Engineer: The target is a MerR family transcriptional regulator from Bacteroidota, possibly a single domain of it: MTKEHLIATSDFCVYYNVERTFITSLQEAGLVQITVVNETPYIPETELQKLEKMIHLHHDLEINIAGIEAITHLLDRVEQMQTNMRSLKNRLRLYEED

The starting design is a minibinder of 91 residues: SFTFKELLKEMKIMKKLAKKIFKKLGMKDTPASQVMVNFIALIAATAVILVRSEELDIDEFLDIAEEIPDEKDRELALEVVREAHRRYGNQ

This is the structural model for those sequences.
């Protein structure tokens, strides 16, 4: 990864008006990956969309870190249920088309 | 599938519904109960979106609500999911 794909955590926090402790708490919960370069923390560009969603949950819906973690887990489970249903529909479609 | 904006919109609606039912059931307002209300709102929001689009059946979401260990939280979740489905699930 080059520096062109990283955003300083301090710059991100100023831009989104969030406390650095919020970002640190997300990292400690395993919800975001932070890259340290020369002892300075950076946010990979690939993490930005996920972080923006977590900030919206926190600011707009007043959801804390524990709630964000629970929401992430539930959304993963729902995605698995969708995948299973698509697989079933695909198998039924093949049967009906024969 | 659905977008995050669509999910956030439905969550705002479901959070209001969940809070109404929470008060109706006389449940105690604590920080822990607010986390549970948000979780229940998410169950209901995803249920409405995915059942309306015929991607999943409401029973999938009732099963999720049934897994909640605390009896009062489970009662709230079931009532919210059923009411959300009744109000918004047919389109």
């Amino acid at each position: 990864m080059t520096k062109e794909h990283l955003i300083a955590t301090s710059d991100f926090c100023v831009y989104y008006n969030v406390e650095r402790t919020f970002i640190t708490s997300l990292q400690e919960a395993g919800l975001v990956q932070i890259t340290v370069v020369n002892e300075t923390p950076y946010i990979p560009e690939t993490e930005l969309q996920k972080l923006e969603k977590m900030i919206h949950l926190h600011h707009d819906l007043e959801i804390n870190i524990a709630g964000i973690e629970a929401i992430t887990h539930l959304l993963d489970r729902v995605e698995q249920m969708q995948t299973n249903m698509r697989s079933l529909k695909n198998r039924l479609r093949l049967y009906e088309e024969d | 599938s659905f977008t995050f904006k669509e999910l956030l919109k439905e969550m705002k609606i479901m959070k209001k519904l969940a809070k109404k039912i929470f008060k109706k059931l006389g449940m105690k307002d604590t920080p822990a109960s607010q986390v549970m209300v948000n979780f229940i709102a998410l169950i209901a929001a995803t249920a409405v979106i995915l059942v309306r689009s015929e991607e999943l059946d409401i029973d999938e979401f009732l099963d999720i609500a049934e897994e909640i260990p605390d009896e009062k939280d489970r009662e709230l979740a079931l009532e919210v999911v059923r009411e959300a489905h009744r109000r918004y699930g047919n389109q």

Where do they meet?

Analyst: Along a mostly helical, largely hydrophobic surface. The binder's first helix covers target K53, L57, L61 and L75, and its second runs from target loop residue I63 past A70, I71 and L74 to Q82. The following loop and third helix reach target R77, M81 and M85, with a salt bridge from binder E67 to target R77. All structures and outcomes here are computed, with no binding measurements behind them.

Engineer: What does the first trial, L7F/K15Y, do?

Analyst: It brings a large predicted loss. In the binder's first helix, L7 touches target L75, and K15 hydrogen bonds to the backbone of target L61. The mutant has no reliable placement. Aromatic crowding or loss of that bond could be responsible, but the two mutations aren't separated.

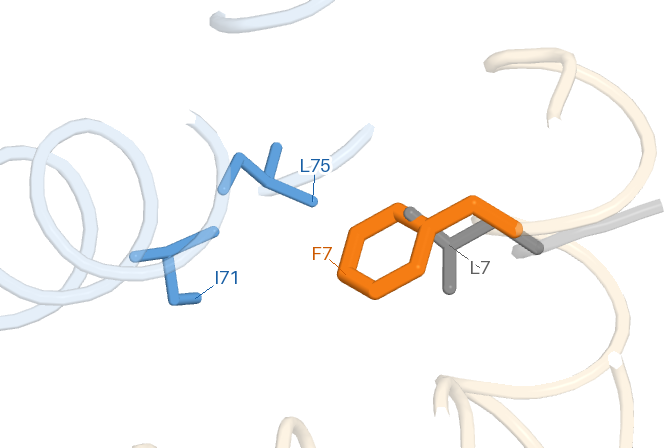
L7F is shown beside target I71 and L75, with the old side chain gray, the new one orange and target residues blue. Throughout, dashed lines are the polar contacts of just the one model drawn; the description keeps to bonds found in a majority of the models.

Engineer: And N38D, in the second helix?

Analyst: That is a predicted gain, and it becomes the best design so far. Both asparagine and aspartate lie against target I63. The mutation adds a negative charge with little change in shape, but the contacts don't reveal why that helps.

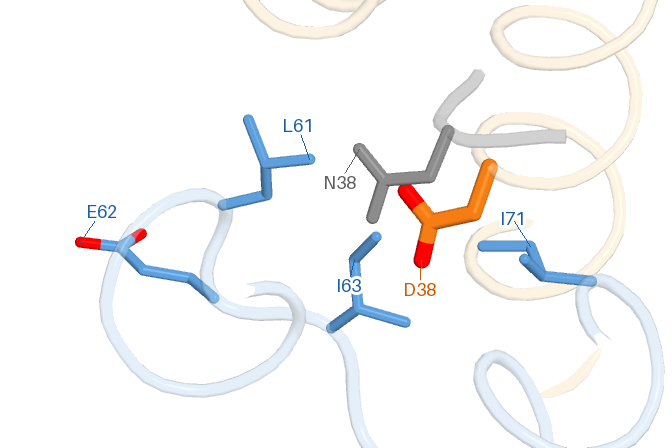
N38D is shown with target L61, E62, I63 and I71.

Engineer: With D38 in place, how does L42Y fare?

Analyst: The calculation strongly disfavors it. Binder L42, in the second helix, sits among target I71, L74 and L75, whereas the tyrosine variant finds no convincing fit. A larger ring with a polar hydroxyl probably suits this hydrophobic patch poorly.

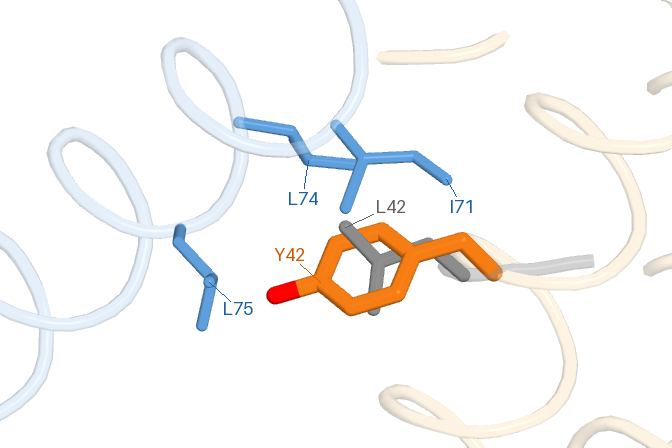
L42Y is shown with target I71, L74 and L75.

Engineer: What about V35L, earlier in that helix?

Analyst: It gives a large predicted loss. Leucine touches target A66 and G67, just as valine does. Such small residues let a binder come close to the target backbone, so there may be too little room for a longer side chain.

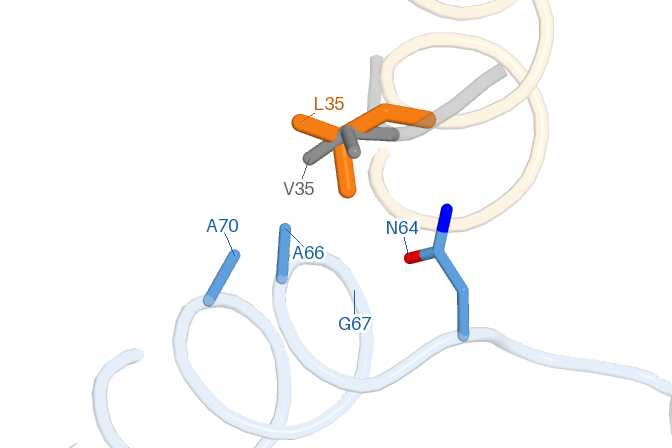
V35L is shown with target N64, A66, G67 and A70.

Engineer: And V35P/F61L?

Analyst: The pair is heavily disfavored. Binder V35 meets target A66 and G67, while binder F61, in the third helix, has no lasting target contact. After the change, the complex is too uncertain to read. Proline might distort the second helix, or leucine might support the binder's fold less well.

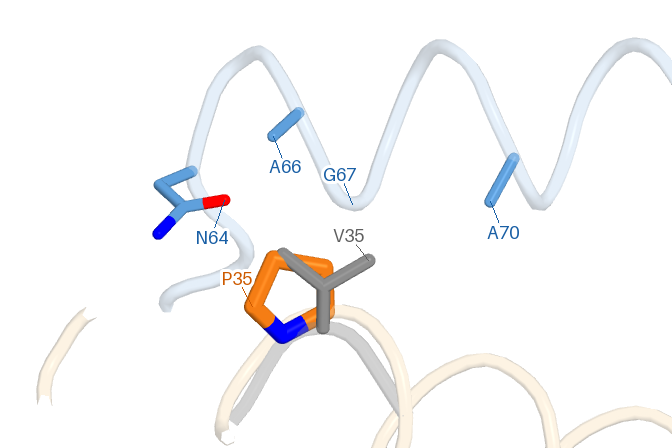
V35P is shown with target N64, A66, G67 and A70.

Engineer: What happens with D38L/F61Y?

Analyst: A large predicted loss follows. The binder gives up its charge beside target I63 and adds a hydroxyl at a position without steady target contact. No dependable arrangement emerges, and this trial can't assign the loss to either mutation.

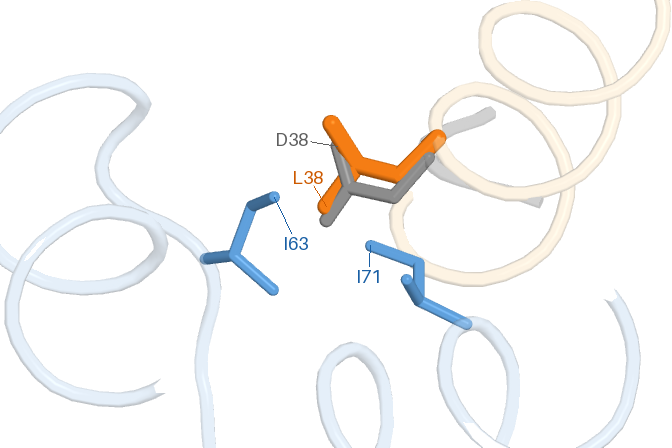
D38L is shown with target I63 and I71.

Engineer: How about F4Q, in the first helix?

Analyst: It is strongly disfavored by the calculation. Binder F4 rests against target K53 and L57, and with glutamine the binder's position becomes uncertain. The ring plausibly covers the leucine and the lysine's hydrocarbon stem in a way that a polar amide cannot.

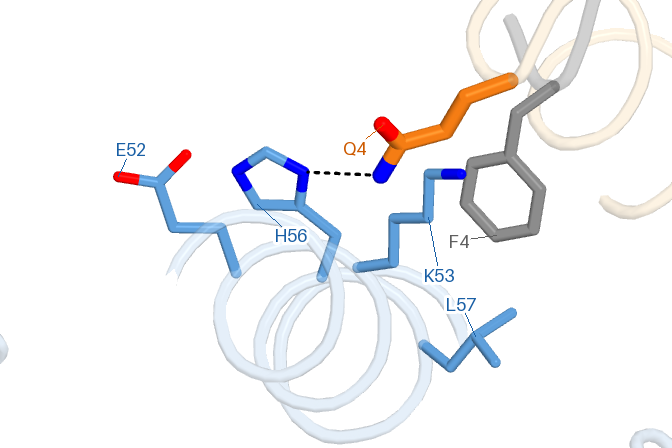
F4Q is shown with target E52, K53, H56 and L57.

Engineer: What does S1Q/L8H give?

Analyst: The predicted loss is large. Binder S1, at the chain's tip, only grazes target Q82 and R86, while binder L8, in the first helix, lies against target H56 and L61. The mutant's contacts can't be assigned. Putting a more polar histidine at position 8 seems the likelier cause, though it isn't tested alone.

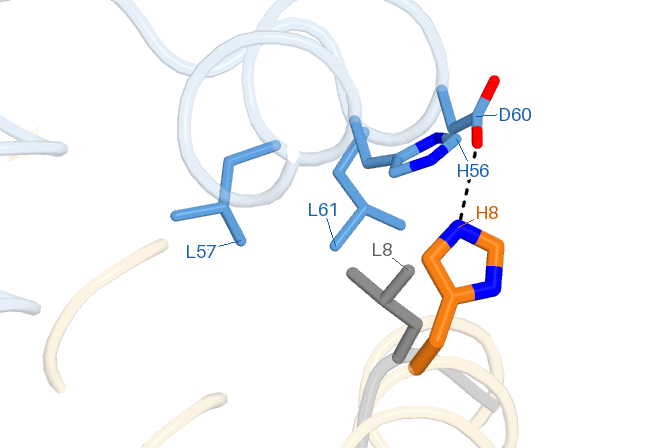
L8H is shown with target H56, L57, D60 and L61.

Engineer: And V35A?

Analyst: The calculation disfavors it. Alanine keeps the contact with target A66 but loses the one with G67. Taken with the leucine result, this suggests that binder position 35 needs a close size match, which valine supplies.

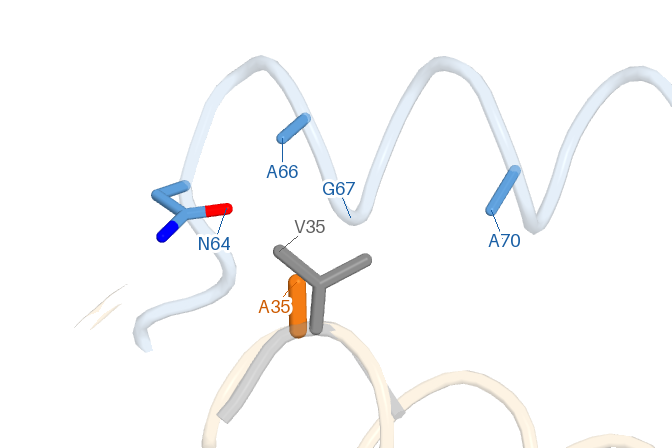
V35A is shown with target N64, A66, G67 and A70.

Engineer: How does M11I/L56Y compare?

Analyst: It comes out as a large predicted loss. Binder M11, in the first helix, touches target L61, and binder L56, in the loop before the third helix, touches target M81 and M85. The variant has no trustworthy docking geometry. Either isoleucine's branching or tyrosine's bulk could upset these hydrophobic contacts.

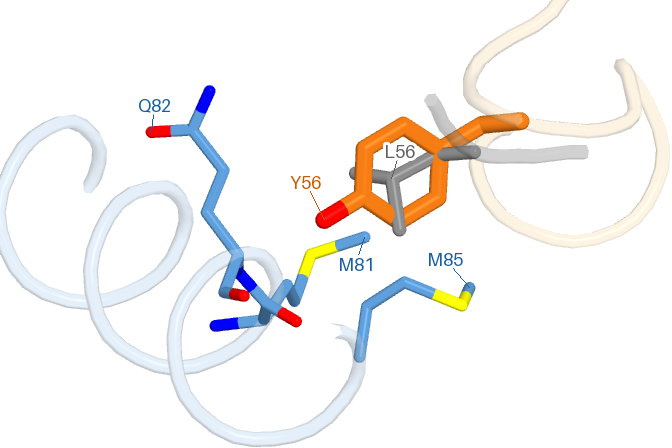
L56Y is shown with target M81, Q82 and M85.

Engineer: What about D38V?

Analyst: Valine is heavily disfavored. Aspartate sits against target I63, but the mutant can't be placed with any assurance. As a single mutation, this shows that a hydrophobic neighbor on the target doesn't guarantee that a hydrophobic replacement will suit.

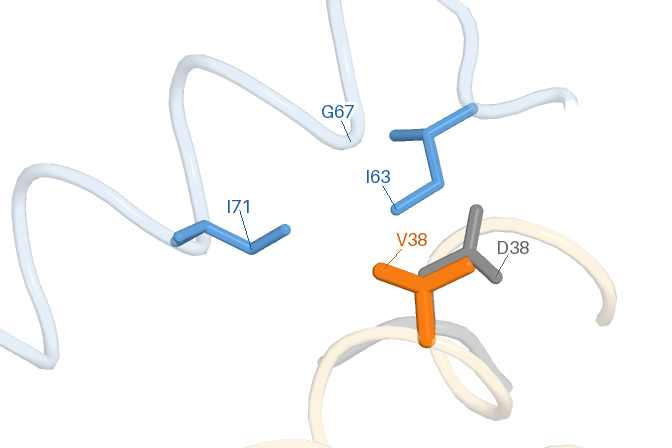
D38V is shown with target I63, G67 and I71.

Engineer: And I64R, in the third helix?

Analyst: That produces a large predicted loss. Binder I64 nestles among target L74, R77 and M81, and no clear binding mode remains with arginine. A positive charge is probably costly between hydrophobic side chains and next to another arginine.

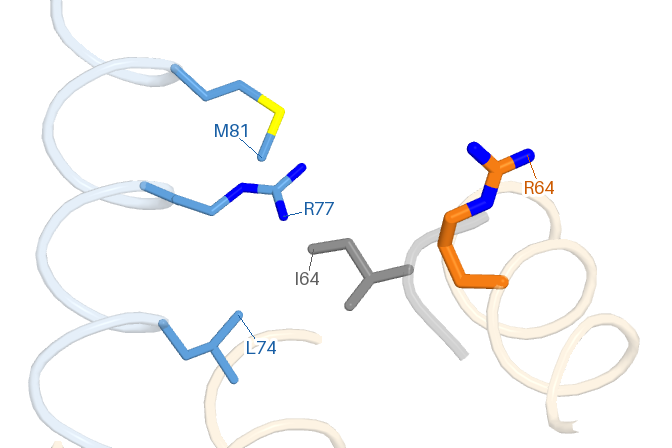
I64R is shown with target L74, R77 and M81.

Engineer: What does I43L do in the second helix?

Analyst: It is favored by the calculation, and joins D38 in the best design so far. Both side chains touch target L74, so the contacts alone don't explain the gain. Leucine's different branching may fit better, or its greater helix preference may steady the binder.

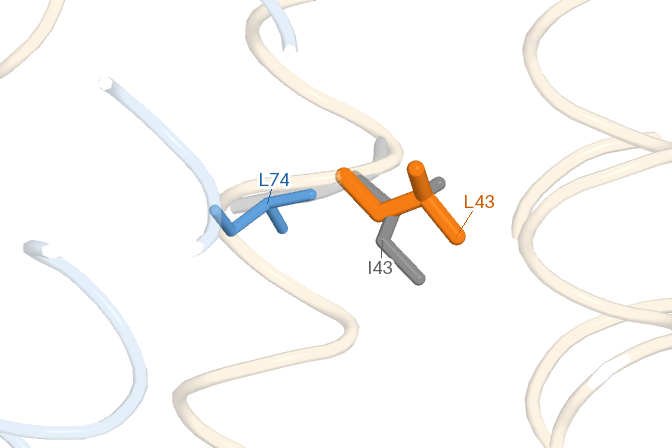
I43L is shown with target L74.

Engineer: On that background, what about L42A/I49L?

Analyst: The pair yields a predicted gain, and both mutations carry forward. Binder L42 reaches target I71, L74 and L75, whereas alanine reaches only I71. Binder V35 also loses touch with target G67. Position 49, further along the binder's second helix, has no persistent target contact before or after. Alanine may relieve crowding, or leucine may stabilize the helix, but neither can take the credit alone.

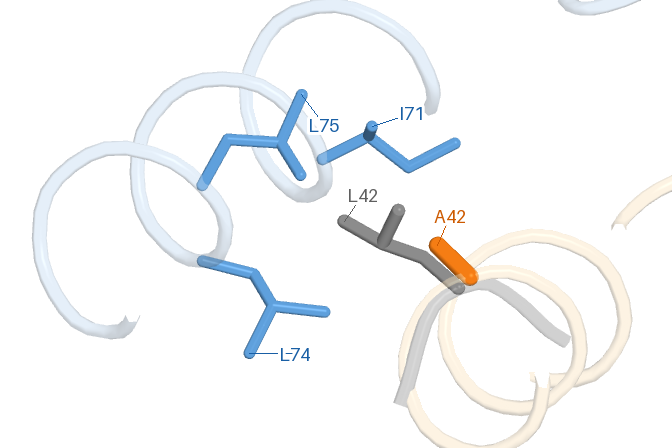
L42A is shown with target I71, L74 and L75.

Engineer: And A42I from there?

Analyst: It is a predicted loss, so alanine stays. Isoleucine keeps the contact with target I71 and adds L75, but binder M11 loses its contact with target L57. Extra bulk here may shift how the first helix sits, improving local coverage at a cost elsewhere.

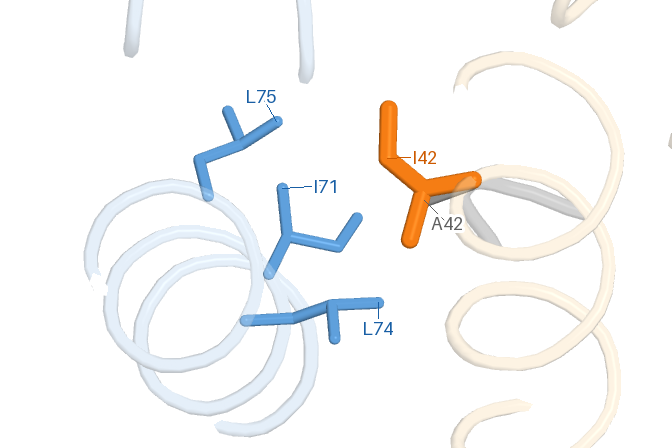
A42I is shown with target I71, L74 and L75.

Engineer: How does D38P fare?

Analyst: The prediction is essentially unchanged, and the best design so far keeps D38. Proline also touches target I63, and binder V35 regains target G67. A negative charge therefore seems unnecessary, at least in this background. Proline often disrupts helices, and the contacts don't explain why it is tolerated where valine is not.

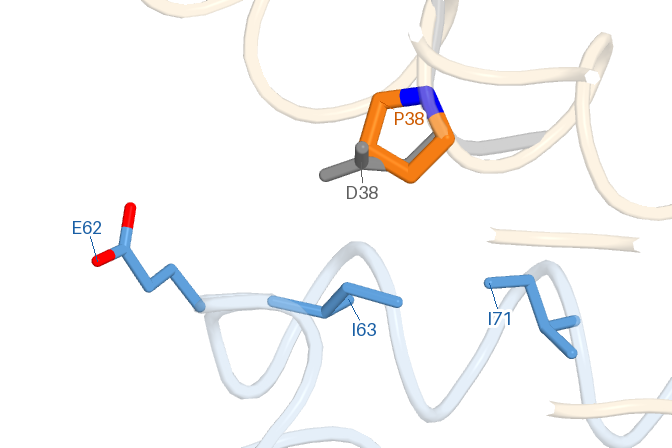
D38P is shown with target E62, I63 and I71.

Engineer: Which design comes out best overall?

Analyst: The one carrying N38D/L42A/I43L/I49L, a large predicted gain over the start, with a confidently modelled interface: SFTFKELLKEMKIMKKLAKKIFKKLGMKDTPASQVMVDFIAALAATAVLLVRSEELDIDEFLDIAEEIPDEKDRELALEVVREAHRRYGNQ

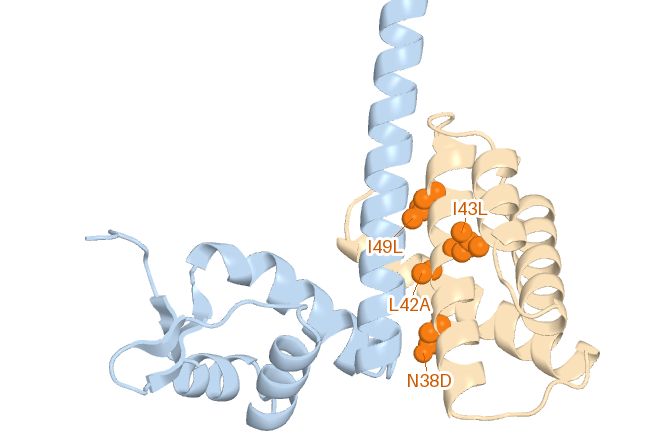
The whole final complex is shown with the target pale blue, the binder pale orange and the side chains of N38D/L42A/I43L/I49L as orange spheres.

Engineer: So what does this target want from a binder?

Analyst: The predictions favor closely fitted hydrophobic side chains across its helical surface. Binder F4, L8 and M11 cover the patch around target L57 and L61. Binder L7, F39, A42 and L43 cover target A70, I71, L74 and L75, while binder L56 and I64 extend the interface around target M81. The modelled polar links are hydrogen bonds from binder K15 to the target L61 backbone, binder E55 to target Q82 and the binder E54 backbone to target K89, plus the salt bridge from binder E67 to target R77.

Along the binder's second helix, the calculation prefers valine at 35, aspartate or proline at 38 and leucine at 43. At 42 it prefers alanine to isoleucine, with leucine present at 49. It disfavors glutamine at 4, arginine at 64, tyrosine at 42, valine at 38, and either leucine or alanine at 35. Overall, the predictions favor keeping the hydrophobic anchors nonpolar and matching each side chain to the available space, even when that means touching fewer target residues.